# Reshaping a nanobody interface against a BsuPI domain protein

The target was the intracellular proteinase inhibitor BsuPI domain-containing protein from a Thermoplasmata archaeon.

Target sequence: MKIISVGEKDMVWHFGERVTLNVTVKSSTLLDNVTITIAGLKNKLNQMKLYKSTVIELAKGTDIISFSYSVPTCSPCNRLDPGVYYVNATISRNGEVLAEGSGTVKLVK

Starting nanobody: QVQLQESGGGLVQAGGSLRLSCAASGNIDSILLMGWYRQAPGKEREFVAGITSSGTLYADSVKGRFTISRDNAKNTVYLQMNSLKPEDTAVYYCAAQEEDAQARYWGQGTQVTVSS

Structure prediction before any mutation:
């Protein structure tokens, strides 16, 4: 099990925008009851402003999982400055971490 | 809450083409991704192609031969399959992922058989 990508190359999100984040994975076998967790946009207080989780079946070979997210509308209120942030994905099953991966996104006004 | 209906499968000779359709109905406003998966006899289901608002993705085995597209007015996703090979023989399933859902919705499948 491995994460191929978290989002697209050179992703740009605007404050207040509703966006889609795609996670591409690869598995040697079909796996059911897999938890995929997305965390990122860590602010100045070390709070993850992006956190999403879902349970899904992963097909054999390549697979893609989509998440929607509403980017915060107020930079000062969320203590998020424009800039480059990590977005991390974790794949787990039955409490065991199977894979981790990351991508980046540029937040702009 | 989402229903998916595939059509367009059949028997075709190697090198031929088929076009699959998947019509979505029900509570479709929350669908983030639609895609195609396939399962050959005695094998596990595998990803073929997917389409989101941000783009398309293909399995390595079908890149350059298959094209996924979407008609939003009809809530229908298509899979154009060209240069078909016997290895493409499988039941093809349409699938949809929606917001906050913990599972995919699946169609009933359509058989594609490629003879040599």

The site was mostly β-strand. The nanobody's CDR1 lay on target I64 and S66 to S68, CDR2 met target N22, and CDR3 stretched between target R18 and D63. Framework residues covered target T29, L30 and much of E57 to I64. Numbering is sequential along each chain, not an antibody scheme.

All structures and binding effects here are model predictions, and experiments might show something different.

## Round 1: L to F at position 32, Q to F at position 97

L32 rested on target S66, F67 and S68, while Q97 touched target I56 and hydrogen-bonded to the backbone of I64 and S66. The predicted effect of two phenylalanines on affinity was detrimental. F32 met target T20 and S66, and F97 only grazed D63. Losing the backbone bonds probably contributed.

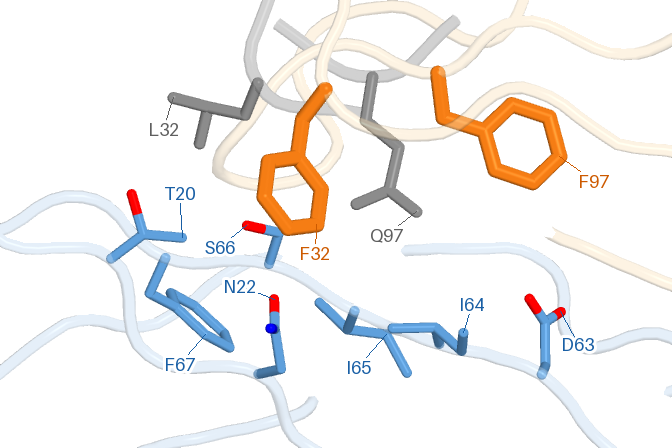
L to F at position 32 and Q to F at position 97 near target S66, with old side chains gray, new ones orange and target residues blue. Here and below, any dashes link polar atoms that lie close in one sampled model; the text counts only contacts that most of the models share.

## Round 2: S to T at position 54, E to D at position 99

S54 hydrogen-bonded to target N22, and E99 to target S68, with a salt bridge to R18. The computed verdict was improvement, and both replacements entered the parent sequence. Binder T54 added a hydrogen bond to target E8, while the shorter D99 paired with both target R18 and K52. Either gain could explain the result.

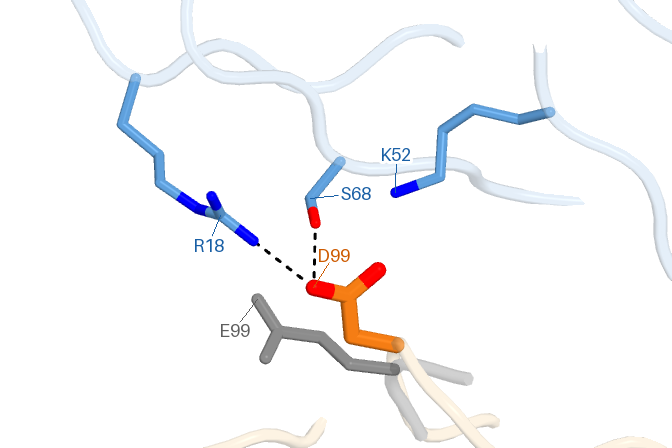
E to D at position 99, with target R18, K52 and S68.

## Round 3: L to W at position 33, D to E at position 99

L33 lay against target I64 and S66, and D99 bridged target R18 and K52. In the model, these replacements seemed to hurt binding. W33 kept target I64 and hydrogen-bonded to S66, but E99 lost K52, suggesting that the shorter acid fitted the basic pair better.

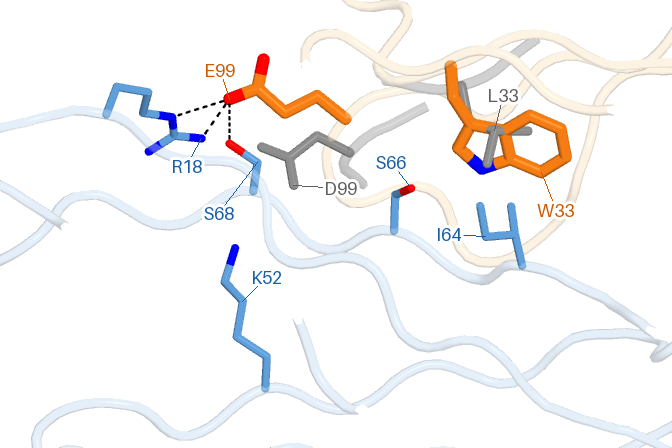
L to W at position 33 and D to E at position 99, with target R18, K52 and I64.

## Round 4: Q to T at position 97, Q to I at position 102

Q97 now contacted target I65 and S66, bonding to the latter's backbone, while Q102 skimmed target T54 and V55. Against the parent sequence, the computed outcome was strongly negative. I102 remained peripheral, and T97, probably too short, made no lasting contact. Binder F47 and R104 also lost contacts.

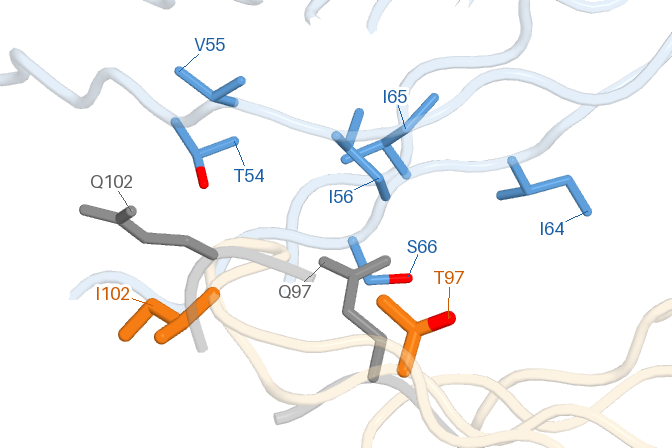
Q to T at position 97 and Q to I at position 102, with target T54, V55 and S66.

## Round 5: S to T at position 53, R to G at position 104

S53 brushed target T20. R104 lay on target I56, formed a salt bridge with D63 and hydrogen-bonded to the backbone of E57 and I64. The predicted call was unfavorable. Neither new residue held the target, the nanobody shifted, and its Y37 lost target A59 and the bond to D63, as though an anchor had gone.

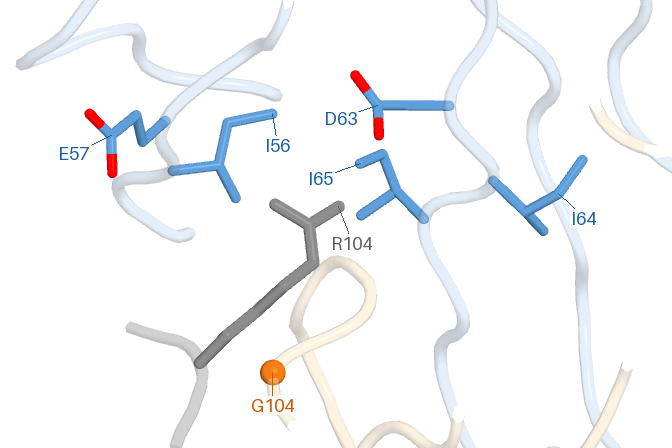
R to G at position 104, with target I56, E57 and D63.

## Round 6: L to F at position 57, R to S at position 104

L57 sat against target T62 and I64, and R104 held its network around target D63. The variant's modelled binding was far inferior to the parent's. F57 covered target N22 and I64, but S104 made no stable contact, making the missing arginine the likelier cause.

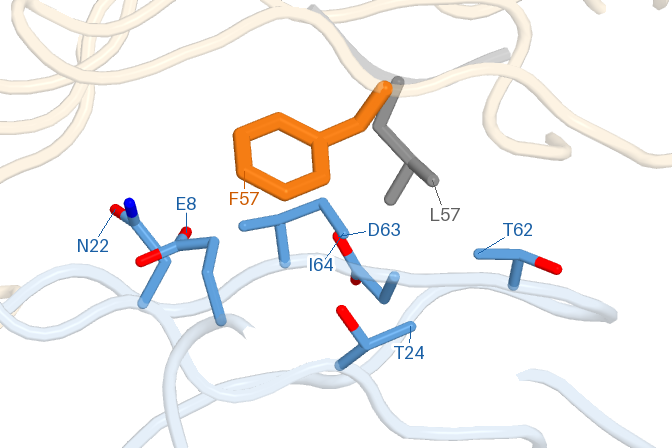
L to F at position 57, with target N22, T62 and I64.

## Round 7: T to W at position 52, L to N at position 57

T52 touched and hydrogen-bonded to target N22, while L57 contacted target T62 and I64. Essentially no effect on affinity was predicted, and the parent stayed. N57 kept target I64. W52 bonded to target E8, perhaps offsetting the N22 bonds lost at binder positions 52 and 54.

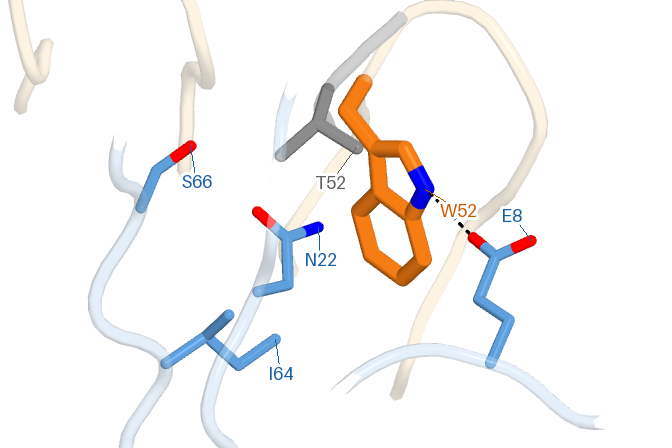
T to W at position 52, with target E8 and N22.

## Round 8: T to V at position 52, R to Y at position 104

T52 bonded to target N22, and R104 to target D63 and nearby backbone. The computed verdict was severe impairment. V52 touched target N22 without a hydrogen bond, and Y104 scarcely reached I64. A neutral ring presumably could not replace arginine's charge and multiple donors.

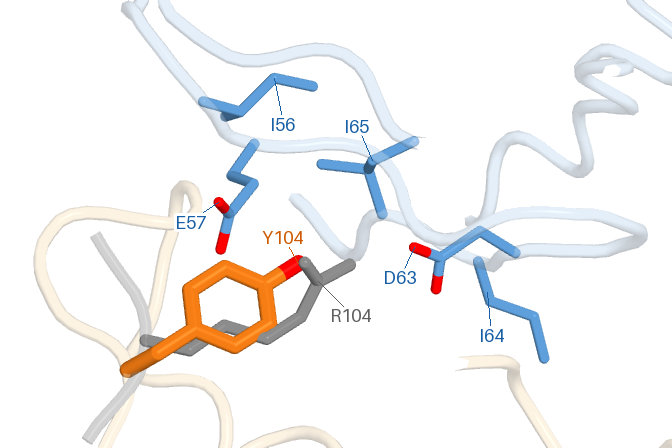
R to Y at position 104, with target D63 and I64.

## Round 9: L to I at position 33, T to M at position 52

L33 leaned on target I64 and S66, and T52 on N22. The pair seemed binding-neutral in the model and was not kept. I33 preserved leucine's contacts, while M52 moved to target I64, possibly trading a hydrogen bond for hydrophobic contact.

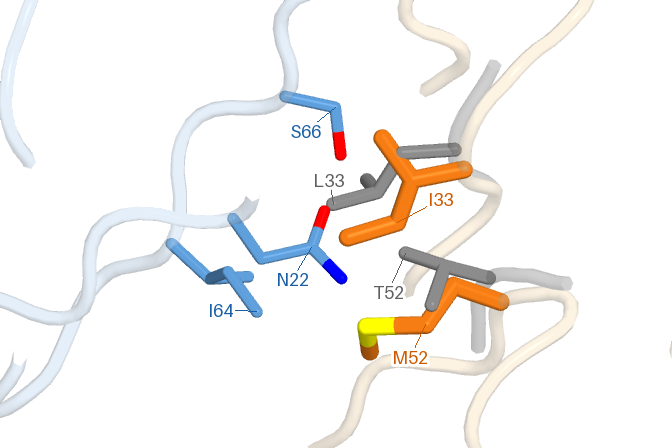
L to I at position 33 and T to M at position 52, with target N22, I64 and S66.

## Round 10: L to N at position 57, R to K at position 104

L57 touched target T62 and I64, while R104 engaged target I56, E57, D63 and I64. The computed outcome for binding was strongly negative. N57 retained target I64, and K104 kept only the D63 salt bridge. Since N57 was tolerated in round 7, charge alone was probably insufficient at position 104.

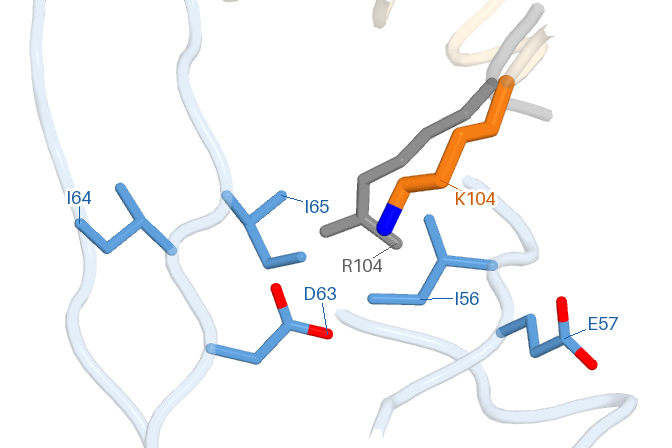
R to K at position 104, with target E57, D63 and I64.

## Round 11: T to Q at position 54, Q to Y at position 97

Binder T54 hydrogen-bonded to target E8 and N22, and Q97 to the backbone of target S66. The prediction was unfavorable. Q54 rested on target E8 and Y97 on target I56 and S66, but this packing apparently did not repay the lost hydrogen bonds.

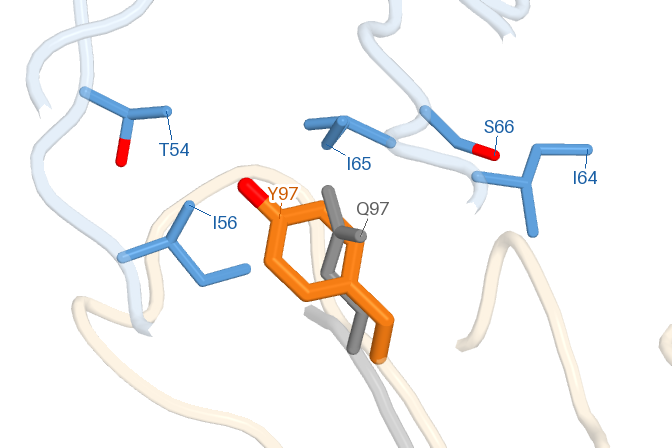
Q to Y at position 97, with target I56 and S66.

## Round 12: Q to R at position 97, R to L at position 104

Q97 held the backbone of target S66, and R104 the region around target D63. Predicted binding was far inferior. L104 disengaged, while R97 took over the bonds to target D63 and the E57 and I64 backbone. Relocating the arginine seemingly left glutamine's job undone, and binder R45 also lost its salt bridge to target E57.

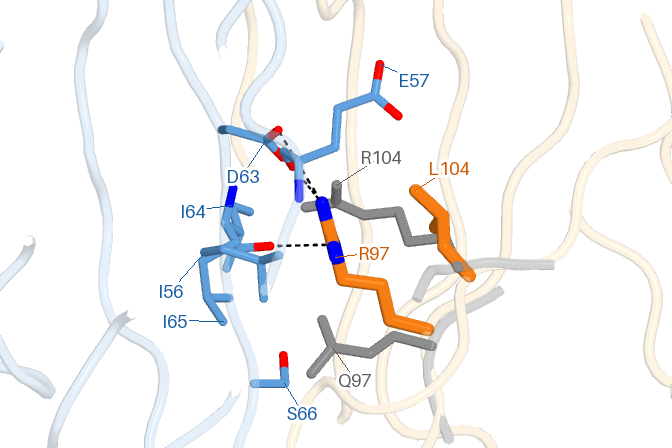
Q to R at position 97 and R to L at position 104, with target E57, D63 and S66.

## Round 13: T to S at position 52, Q to D at position 102

T52 packed against and bonded to target N22, whereas Q102 hardly met target T54 and V55. The predicted effect on affinity was beneficial, and both replacements were kept. S52 preserved the hydrogen bond, D102 settled on target V55, and Q97 shifted its packing from target S66 to I56. A closer CDR3 fit may have helped, though neither replacement was tested alone.

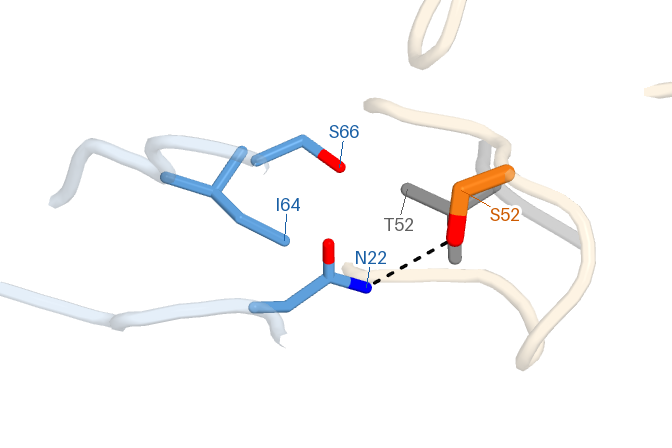
T to S at position 52, with target N22.

## Round 14: S to T at position 52, D to G at position 100

S52 bonded to target N22, and D100 formed a salt bridge with target K52. The modelled verdict was impairment. T52 regained packing on target N22, but G100 only grazed target T54, and binder L33 lost target S66. The missing charge, a looser loop or the reversion at 52 could each have contributed.

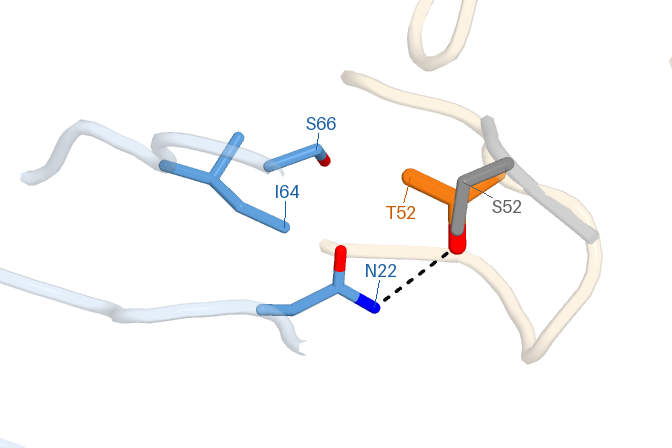
S to T at position 52, with target N22.

## Round 15: L to F at position 57, A to G at position 103

L57 lay on target T62 and I64, and A103 just reached target V55. The pair seemed to help predicted binding and joined the parent sequence. F57 spanned target N22 and I64, while G103 made a backbone-to-backbone hydrogen bond with V55, perhaps allowed by glycine's flexibility. This also suggested that S104 had caused the drop in round 6.

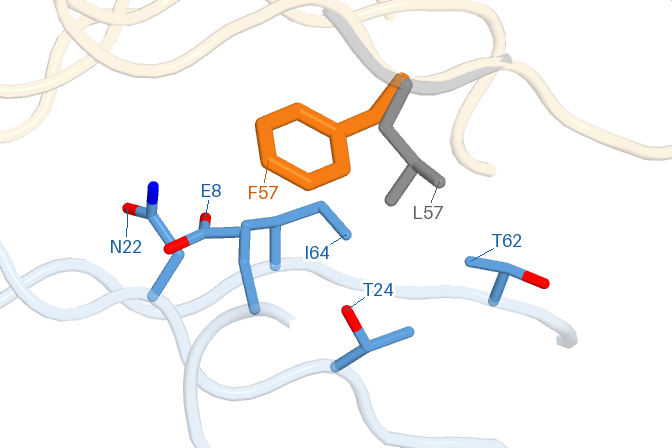
L to F at position 57, with target N22, T62 and I64.

## Round 16: S to T at position 53, Q to L at position 97

S53 skimmed target T20, while Q97 touched target I56 and bonded to the I64 and S66 backbone. The computed outcome was negative. T53 stayed marginal. L97 fitted against target I56, I65 and S66, but its side chain could not hydrogen-bond, which was the likely cost.

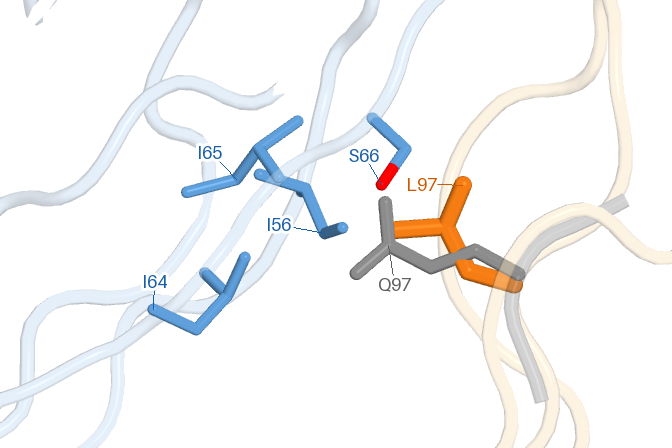
Q to L at position 97, with target I56, I64, I65 and S66.

## Round 17: L to V at position 32, D to N at position 102

L32 covered target S66 to S68, and D102 hydrogen-bonded to target T54 and the V55 backbone. The predicted call was neutral, so the parent stood. V32 kept only target S66 and N102 only target V55, and CDR2 lost hydrogen bonds. The contacts did not explain why this cost so little.

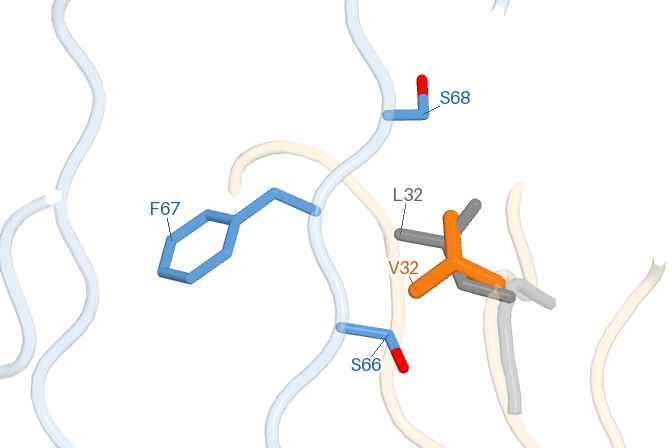
L to V at position 32, with target S66, F67 and S68.

## Round 18: D to R at position 102, G to N at position 103

D102 and G103 both bonded to the backbone of target V55. The variant's modelled binding was far inferior. R102 merely brushed target T54 and V55, and N103 had no persistent contact. The larger side chains probably disrupted the close approach to this strand, outweighing gains elsewhere.

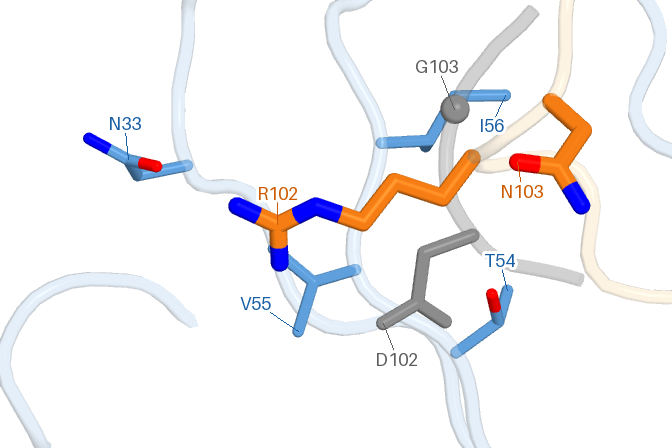
D to R at position 102 and G to N at position 103, with target T54 and V55.

## The final design and what the target wants

The best design came from round 15: QVQLQESGGGLVQAGGSLRLSCAASGNIDSILLMGWYRQAPGKEREFVAGISSTGTFYADSVKGRFTISRDNAKNTVYLQMNSLKPEDTAVYYCAAQEDDADGRYWGQGTQVTVSS

It carried S52, T54, F57, D99, D102 and G103, and was predicted to bind far better than the start, with a confidently modelled interface.

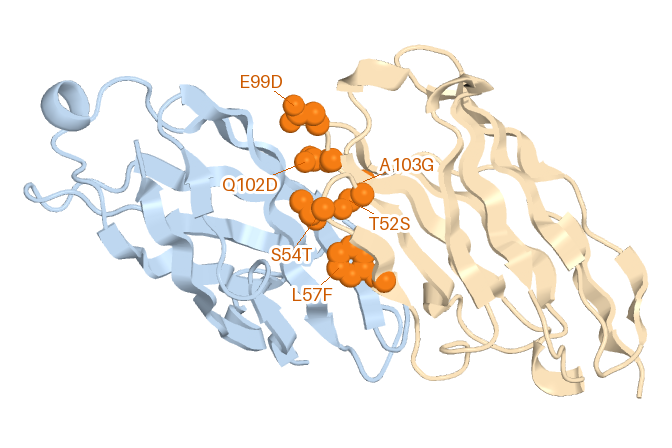
The final complex, with the target pale blue, the binder pale orange and side chains that differ from the start as orange spheres.

The predictions favored a CDR3 that hydrogen-bonded to the target's backbone, above all through R104 and Q97. Every variant replacing either fared worse, although each carried a second replacement. They also favored acids at binder positions 99 and 100 for the target's R18 and K52 patch, with aspartate at 99, and compact residues at 102 and 103 alongside target V55.

In the favored CDR2, small hydroxyl residues at 52 and 54 met target N22 and E8, though 52 tolerated larger ones. Binder L33, F47 and F57 supplied hydrophobic cover for target I64, and aliphatic residues suited 32. Framework Y37, E44 and R45 added polar contacts but, like F47, were never varied.

The predictions argued against trading backbone hydrogen bonds for hydrophobic bulk, treating lysine as equivalent to arginine at 104, or enlarging 102 and 103 together.